User: The target is a transcription elongation factor, or one domain of it, from unclassified Candidatus Bathyarchaeota: MGRRRRKVVKIVKKKLPVFFLCPRCGKNAVRVIMNKKLGRASVICGFCNLSASFEISPTMAPVDAYCLFVDNYYGMGGHEEVAAREG

The starting nanobody is: QVQLQESGGGLVQAGGSLRLSCAASGTTFSNYEMGWYRQAPGKEREFVAAILSTGITDYADSVKGRFTISRDNAKNTVYLQMNSLKPEDTAVYYCAVLEFLPDGYESDVYWGQGTQVTVSS

In silico complex, binder last:
Amino acid sequence: MGRRRRKVVKIVKKKLPVFFLCPRCGKNAVRVIMNKKLGRASVICGFCNLSASFEISPTMAPVDAYCLFVDNYYGMGGHEEVAAREG
Amino acid sequence: QVQLQESGGGLVQAGGSLRLSCAASGTTFSNYEMGWYRQAPGKEREFVAAILSTGITDYADSVKGRFTISRDNAKNTVYLQMNSLKPEDTAVYYCAVLEFLPDGYESDVYWGQGTQVTVSS
Repeated sequence: MGRRRRKVVKIVKKKLPVFFLCPRCGKNAVRVIMNKKLGRASVICGFCNLSASFEISPTMAPVDAYCLFVDNYYGMGGHEEVAAREG
Repeated sequence: QVQLQESGGGLVQAGGSLRLSCAASGTTFSNYEMGWYRQAPGKEREFVAAILSTGITDYADSVKGRFTISRDNAKNTVYLQMNSLKPEDTAVYYCAVLEFLPDGYESDVYWGQGTQVTVSS
């Protein structure tokens, strides 16, 4: 534990469960599971089993994968959905 | 503790088919995804196919329409049916299991030893 660790203990943070709103059933039951080394994320609703699996970039956070999941559910083609939202 | 055993590799002519199997053993892992990755000589390992416990699949673009992943949850086994094989499919194929811990979105990856697939022209 050298001087390069100015904090006494390196922060080892256990990640708390994060659940997101399911776009299909409305329950707070969507989990995002990521492995950045493999570049994979899995997104699953624990209540209704709506699910998807994606390739991801190393810089993505769980919320980014959740957003892809929601976009996939609504069938978004990107720019068209922005126009519809304005309507 | 988690052990993965691949089988089904071999030498096949272009246009042929092979079926890979991967049996997972271990009583303590929960997984949301099983999959296949491959590594050709001098190249980085690349994603091939994945299947969630829900049955949802994902494929690399290079294998879509030719490869089919499936799983038998009773046997804790994943399969990769490879049809219309091409010389560029030549690689060591690895089974992977992403084990997700009960407390959140942490994941560990378990790898098999690999099975060689060689596609000759």

How does it sit?

Expert: Structures and outcomes here are all computed predictions, not measurements. Numbering runs sequentially along each chain, with no antibody scheme.

The binder lies across the target's strands. Its CDR1 reaches target R31, I33, R40 and S42, while CDR2 covers target S51 to S53. CDR3 runs along target R31 to N35, and its Y105 extends to target K15, V18 and P62. Binder Y37, L98, V109 and W111 surround target L38.

User: Binder G104, in CDR3, only grazes target R31. Evaluate the effect of G104L on affinity.

Expert: Predicted affinity decreases. The leucine finds no stable partner, and binder Y32 and D58 stop packing on target I44 and R40, respectively. Losing glycine's flexibility may play a part, but the contacts leave the cause open.

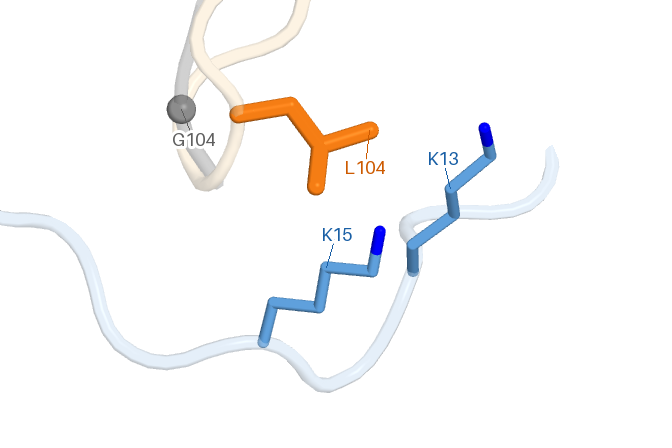
G104L near target K13 and K15, with the old side chain gray, the new one orange and target residues blue. Here and below, any dashes link polar atoms that lie close in one sampled model; only those that persist from model to model count as bonds in the text.

User: Binder I56, in CDR2, packs against target S51. Say whether I56S raises binding.

Expert: It does, greatly, in the prediction, and this becomes the incumbent. Serine hydrogen-bonds to the backbone of target S51, and binder L52 and F100 gain packing, though Y32 and S107 lose some contacts. A small hydroxyl side chain probably suits this polar stretch of strand better than a hydrocarbon.

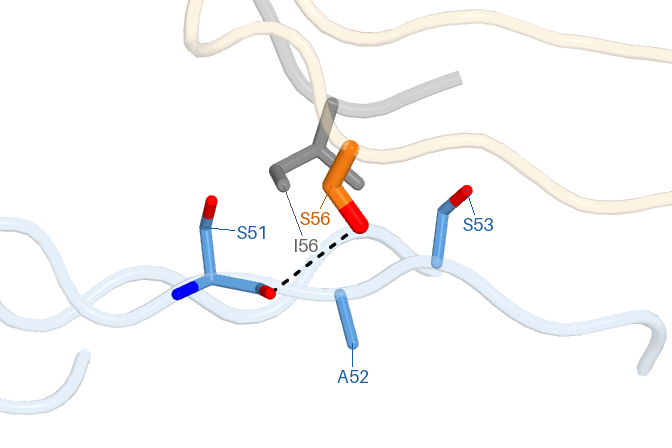
I56S beside target S51, A52 and S53.

User: Binder Y105 now rests on target P17 and pairs backbones with target M34. What is the expected outcome of Y105K?

Expert: Probably much weaker binding. Lysine holds no lasting contact, and the binder shifts. A flexible, charged chain seems a poor substitute for a ring on this largely nonpolar patch.

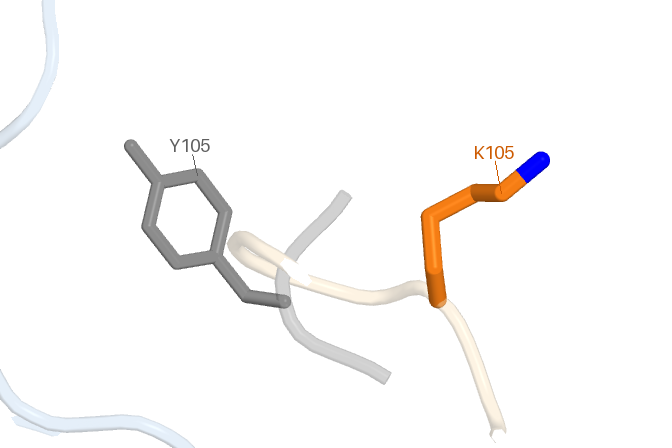
Y105K, with no target residue close enough to be drawn.

User: Binder L98, in CDR3, touches target L38 and R40. What is your best estimate for L98W?

Expert: It weakens binding sharply, by this estimate. Tryptophan still touches target L38, but the pose moves and binder E33 loses its bonds to target R40, S42 and S53. The large ring likely crowds a space that fits leucine.

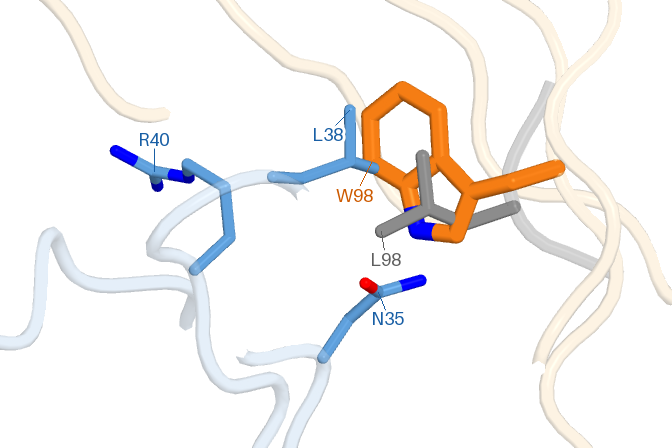
L98W among target N35, L38 and R40.

User: Binder S56 bonds to the backbone of target S51, while S30 in CDR1 and G104 have no regular partners. Evaluate S30R/S56T/G104M.

Expert: Predicted affinity increases, and all three changes enter the incumbent. Threonine both hydrogen-bonds to target S51 and packs on it, while binder R30 and M104 stay unengaged. Binder Y32 and T54 gain packing, and E33 loses its salt bridge to target R40. Threonine's extra methyl is a plausible contributor, but the trial cannot assign credit.

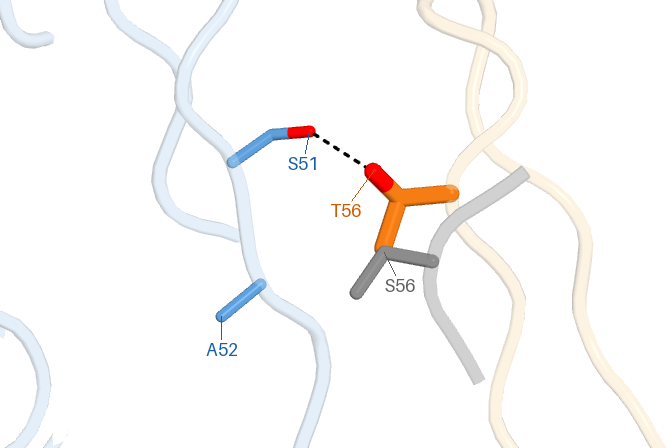
S56T beside target S51 and A52.

User: Binder T54 touches target N49 and bonds to S51. Binder Y105 now packs on target V18 and P62 and bonds to the V18 and M34 backbones, while its neighbor E106 brushes target I33 and M34. Does T54Q/Y105L/E106L raise binding?

Expert: It doesn't; predicted binding falls steeply, and no reliable pose emerges. Removing two hydrogen-bonding hydroxyls at once could explain that, though no single change can be blamed.

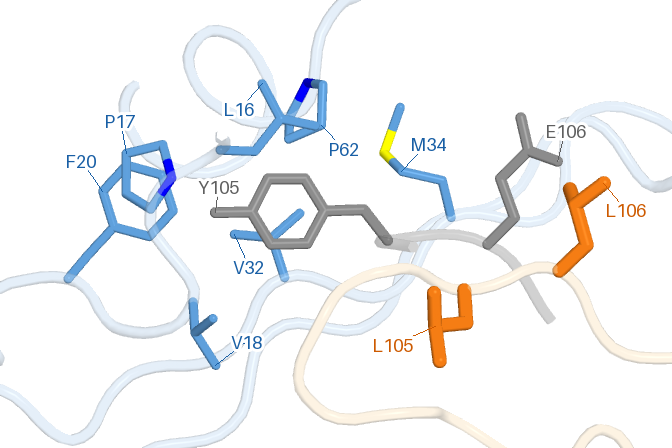
Y105L and E106L overlaid on the earlier pose, near target P17, V18, M34 and P62.

User: Binder L98 sits against target L38, and Y105 has those same contacts. What should we expect from L98F/Y105F?

Expert: Probably much diminished binding. Binder F98 packs on target N35 and L38, but F105 leaves the tyrosine's site and merely skims target K13. The missing hydroxyl may matter, as may the added bulk at 98; this trial does not separate them.

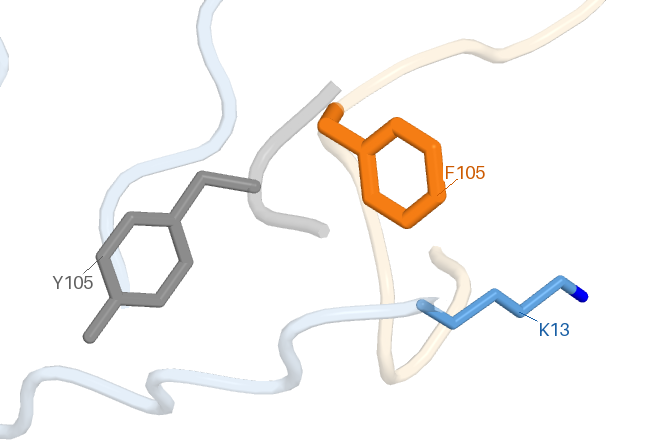
Y105F near target K13.

User: Binder S107, in CDR3, hydrogen-bonds to target M34 and N35 through both backbone and side chain. Would you estimate that S107I strengthens, weakens or preserves binding?

Expert: It weakens it greatly, by this estimate, and the binder's placement becomes uncertain. Isoleucine cannot make the hydroxyl's bonds, and its branched bulk probably keeps the two backbones apart.

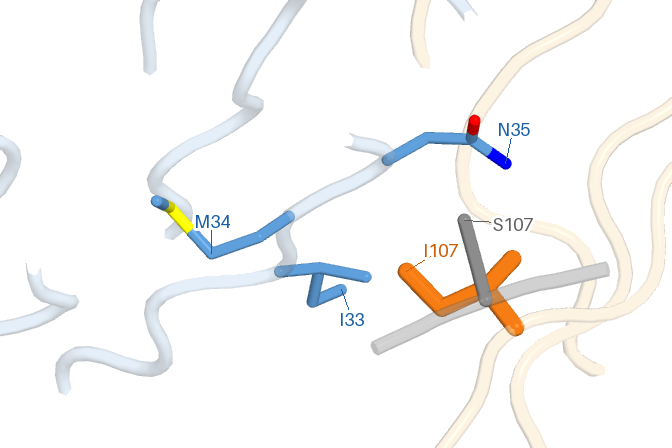
S107I overlaid on the earlier pose, beside target I33, M34 and N35.

User: Binder Y32, in CDR1, lies against target I33 and S42. Evaluate the effect of Y32L.

Expert: Predicted affinity decreases. Leucine touches the same two residues, and binder E33 even regains its salt bridge to target R40, so the contacts don't explain the loss. Perhaps the broad ring covers this surface better.

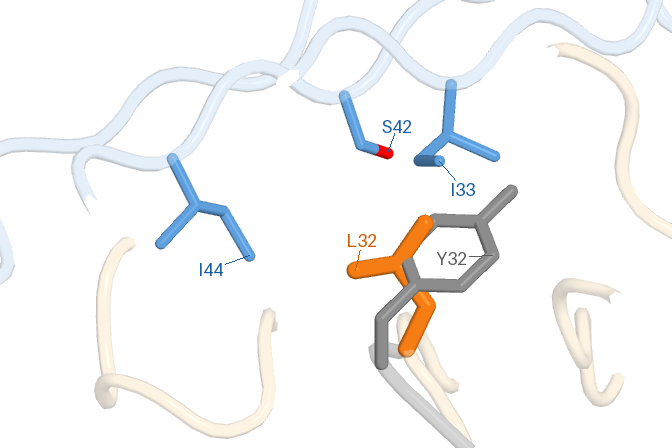
Y32L facing target I33, S42 and I44.

User: Binder Y105 still engages target V18, P62 and M34. Say whether Y105R raises binding.

Expert: It doesn't; it lowers predicted binding. Arginine keeps the backbone pairing with target M34 but loses the packing and the bond to target V18. As with lysine, a positive charge seems ill suited to this nonpolar patch beside a lysine-rich segment.

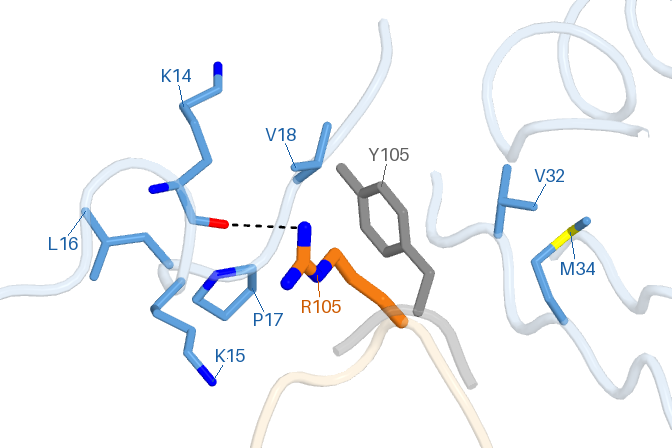
Y105R near target K15, P17, V18 and M34.

User: Binder D58, in CDR2, forms a salt bridge with target R40 and touches target S53. What is the expected outcome of D58K?

Expert: Probably far weaker binding, with no dependable pose. The change removes a salt bridge and puts a long, positive side chain next to an arginine, so repulsion is a reasonable suspect.

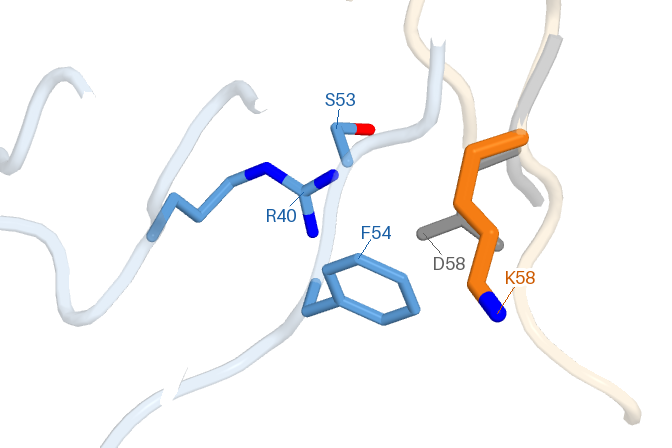
D58K near target R40, S53 and F54.

User: Binder T56 bonds to and packs on target S51, and S107 holds target M34 and N35. What is your estimate for T56S/S107W?

Expert: Binding weakens severely, by this estimate, and the prediction settles on no convincing arrangement. Tryptophan is the likelier cause, since an earlier incumbent accommodates serine at 56, but the changes are not isolated here.

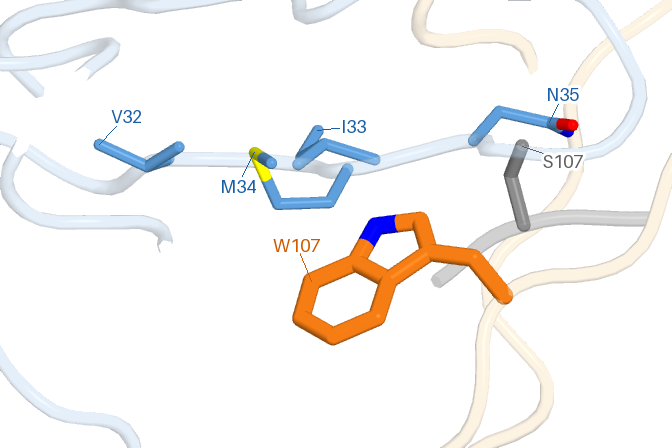
S107W beside target V32, I33, M34 and N35.

User: Binder T54 contacts target N49 and S51, and S107 keeps its bonds to target M34 and N35. Evaluate T54E/S107I.

Expert: Predicted affinity drops steeply, again without a trustworthy pose. S107I does that alone, so the trial says little about glutamate at 54.

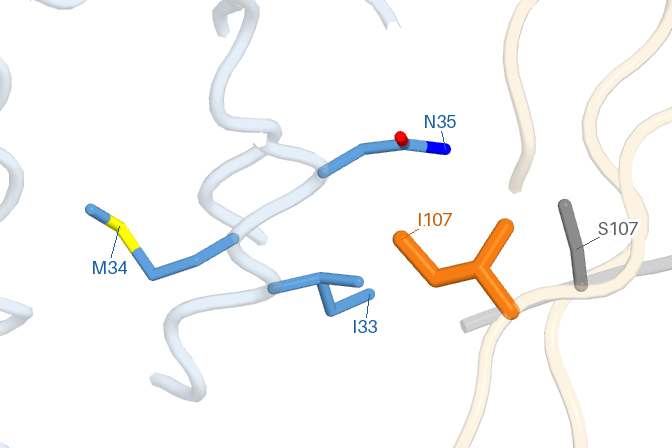
S107I beside target I33, M34 and N35.

User: In CDR3, binder M104 has no consistent partner and D108 only brushes target N35. Does M104S/D108Y raise binding?

Expert: It does, in the prediction, and both changes join the incumbent. Binder S104 grazes target P17, and Y108 is just as loosely near target N35. Elsewhere, binder L52 gains target S42 and I44, while Y105 trades packing on target V18 for V32. The benefit may come indirectly from how the loop settles, and neither change can claim it alone.

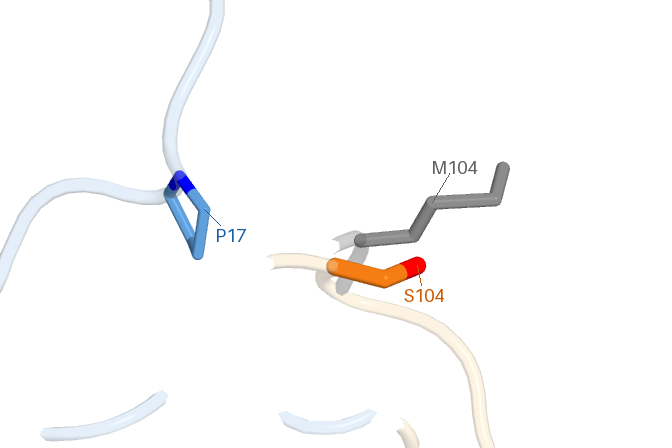
M104S near target P17.

User: Binder T56 still holds target S51, and F100, in CDR3, rests on target R31 and I33. What is the expected outcome of T56S/F100Y?

Expert: Probably unchanged binding, so the incumbent stays. Serine keeps the packing and hydrogen bonding at target S51 and adds a bond to its backbone, while tyrosine covers the same residues as phenylalanine. Both swaps appear to conserve the useful chemistry.

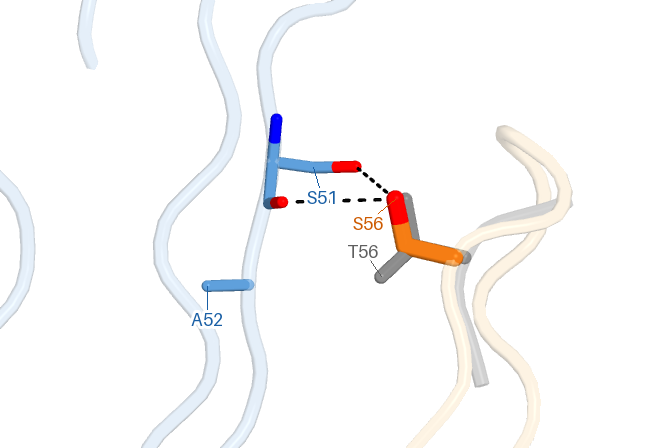
T56S beside target S51 and A52.

User: Binder D58 retains its salt bridge to target R40 and its contact with target S53. Could you estimate whether D58S strengthens, weakens or preserves binding?

Expert: It roughly preserves it, by this estimate, and the incumbent stands. Serine hardly reaches either residue, and binder L52 loses target S53. The salt bridge therefore looks dispensable, which suggests that lysine's penalty comes from its own charge or length.

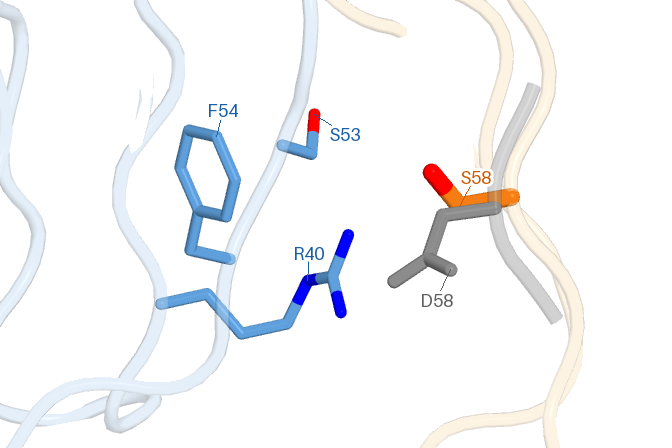
D58S near target R40, S53 and F54.

User: Which design is best overall?

Expert: The one carrying S30R/I56T/G104S/D108Y relative to the start: QVQLQESGGGLVQAGGSLRLSCAASGTTFRNYEMGWYRQAPGKEREFVAAILSTGTTDYADSVKGRFTISRDNAKNTVYLQMNSLKPEDTAVYYCAVLEFLPDSYESYVYWGQGTQVTVSS

Its predicted binding is far better than the starting design's, and its interface is modelled with confidence.

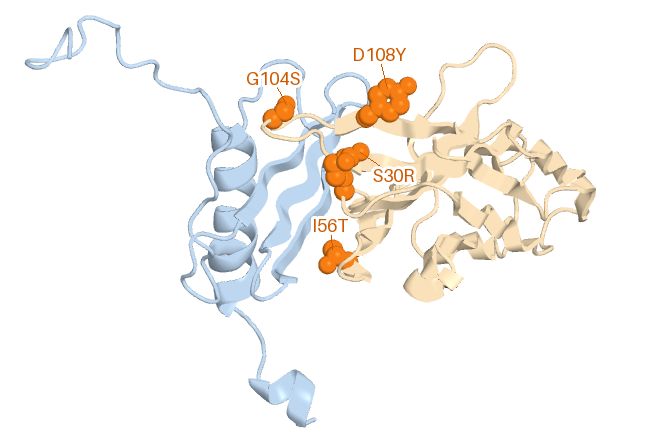
The final complex, with the target pale blue, the binder pale orange and side chains that differ from the start as orange spheres.

User: What does this target want from a binder?

Expert: The predictions favor a CDR3 that pairs backbones with target M34. That goes with serine at binder 107, bonding to target M34 and N35, and tyrosine at 105, packing on target P17, V32 and P62 and bonding to the V18 backbone. In CDR2 they favor serine or threonine at 56, facing target S51 alongside binder T54.

Around these polar contacts, binder Y32 and a ring at 100 cover target I33, and binder L52 spans target S42, I44, A52 and S53. Binder L98 cups target L38 together with Y37, V109 and W111, though those three and L52 are never varied. Binder 58 accepts aspartate or serine.

The predictions argue against bulk at binder 107, tryptophan at 98, positive charge at 105, lysine at 58, isoleucine at 56, and leucine at 32 or 104.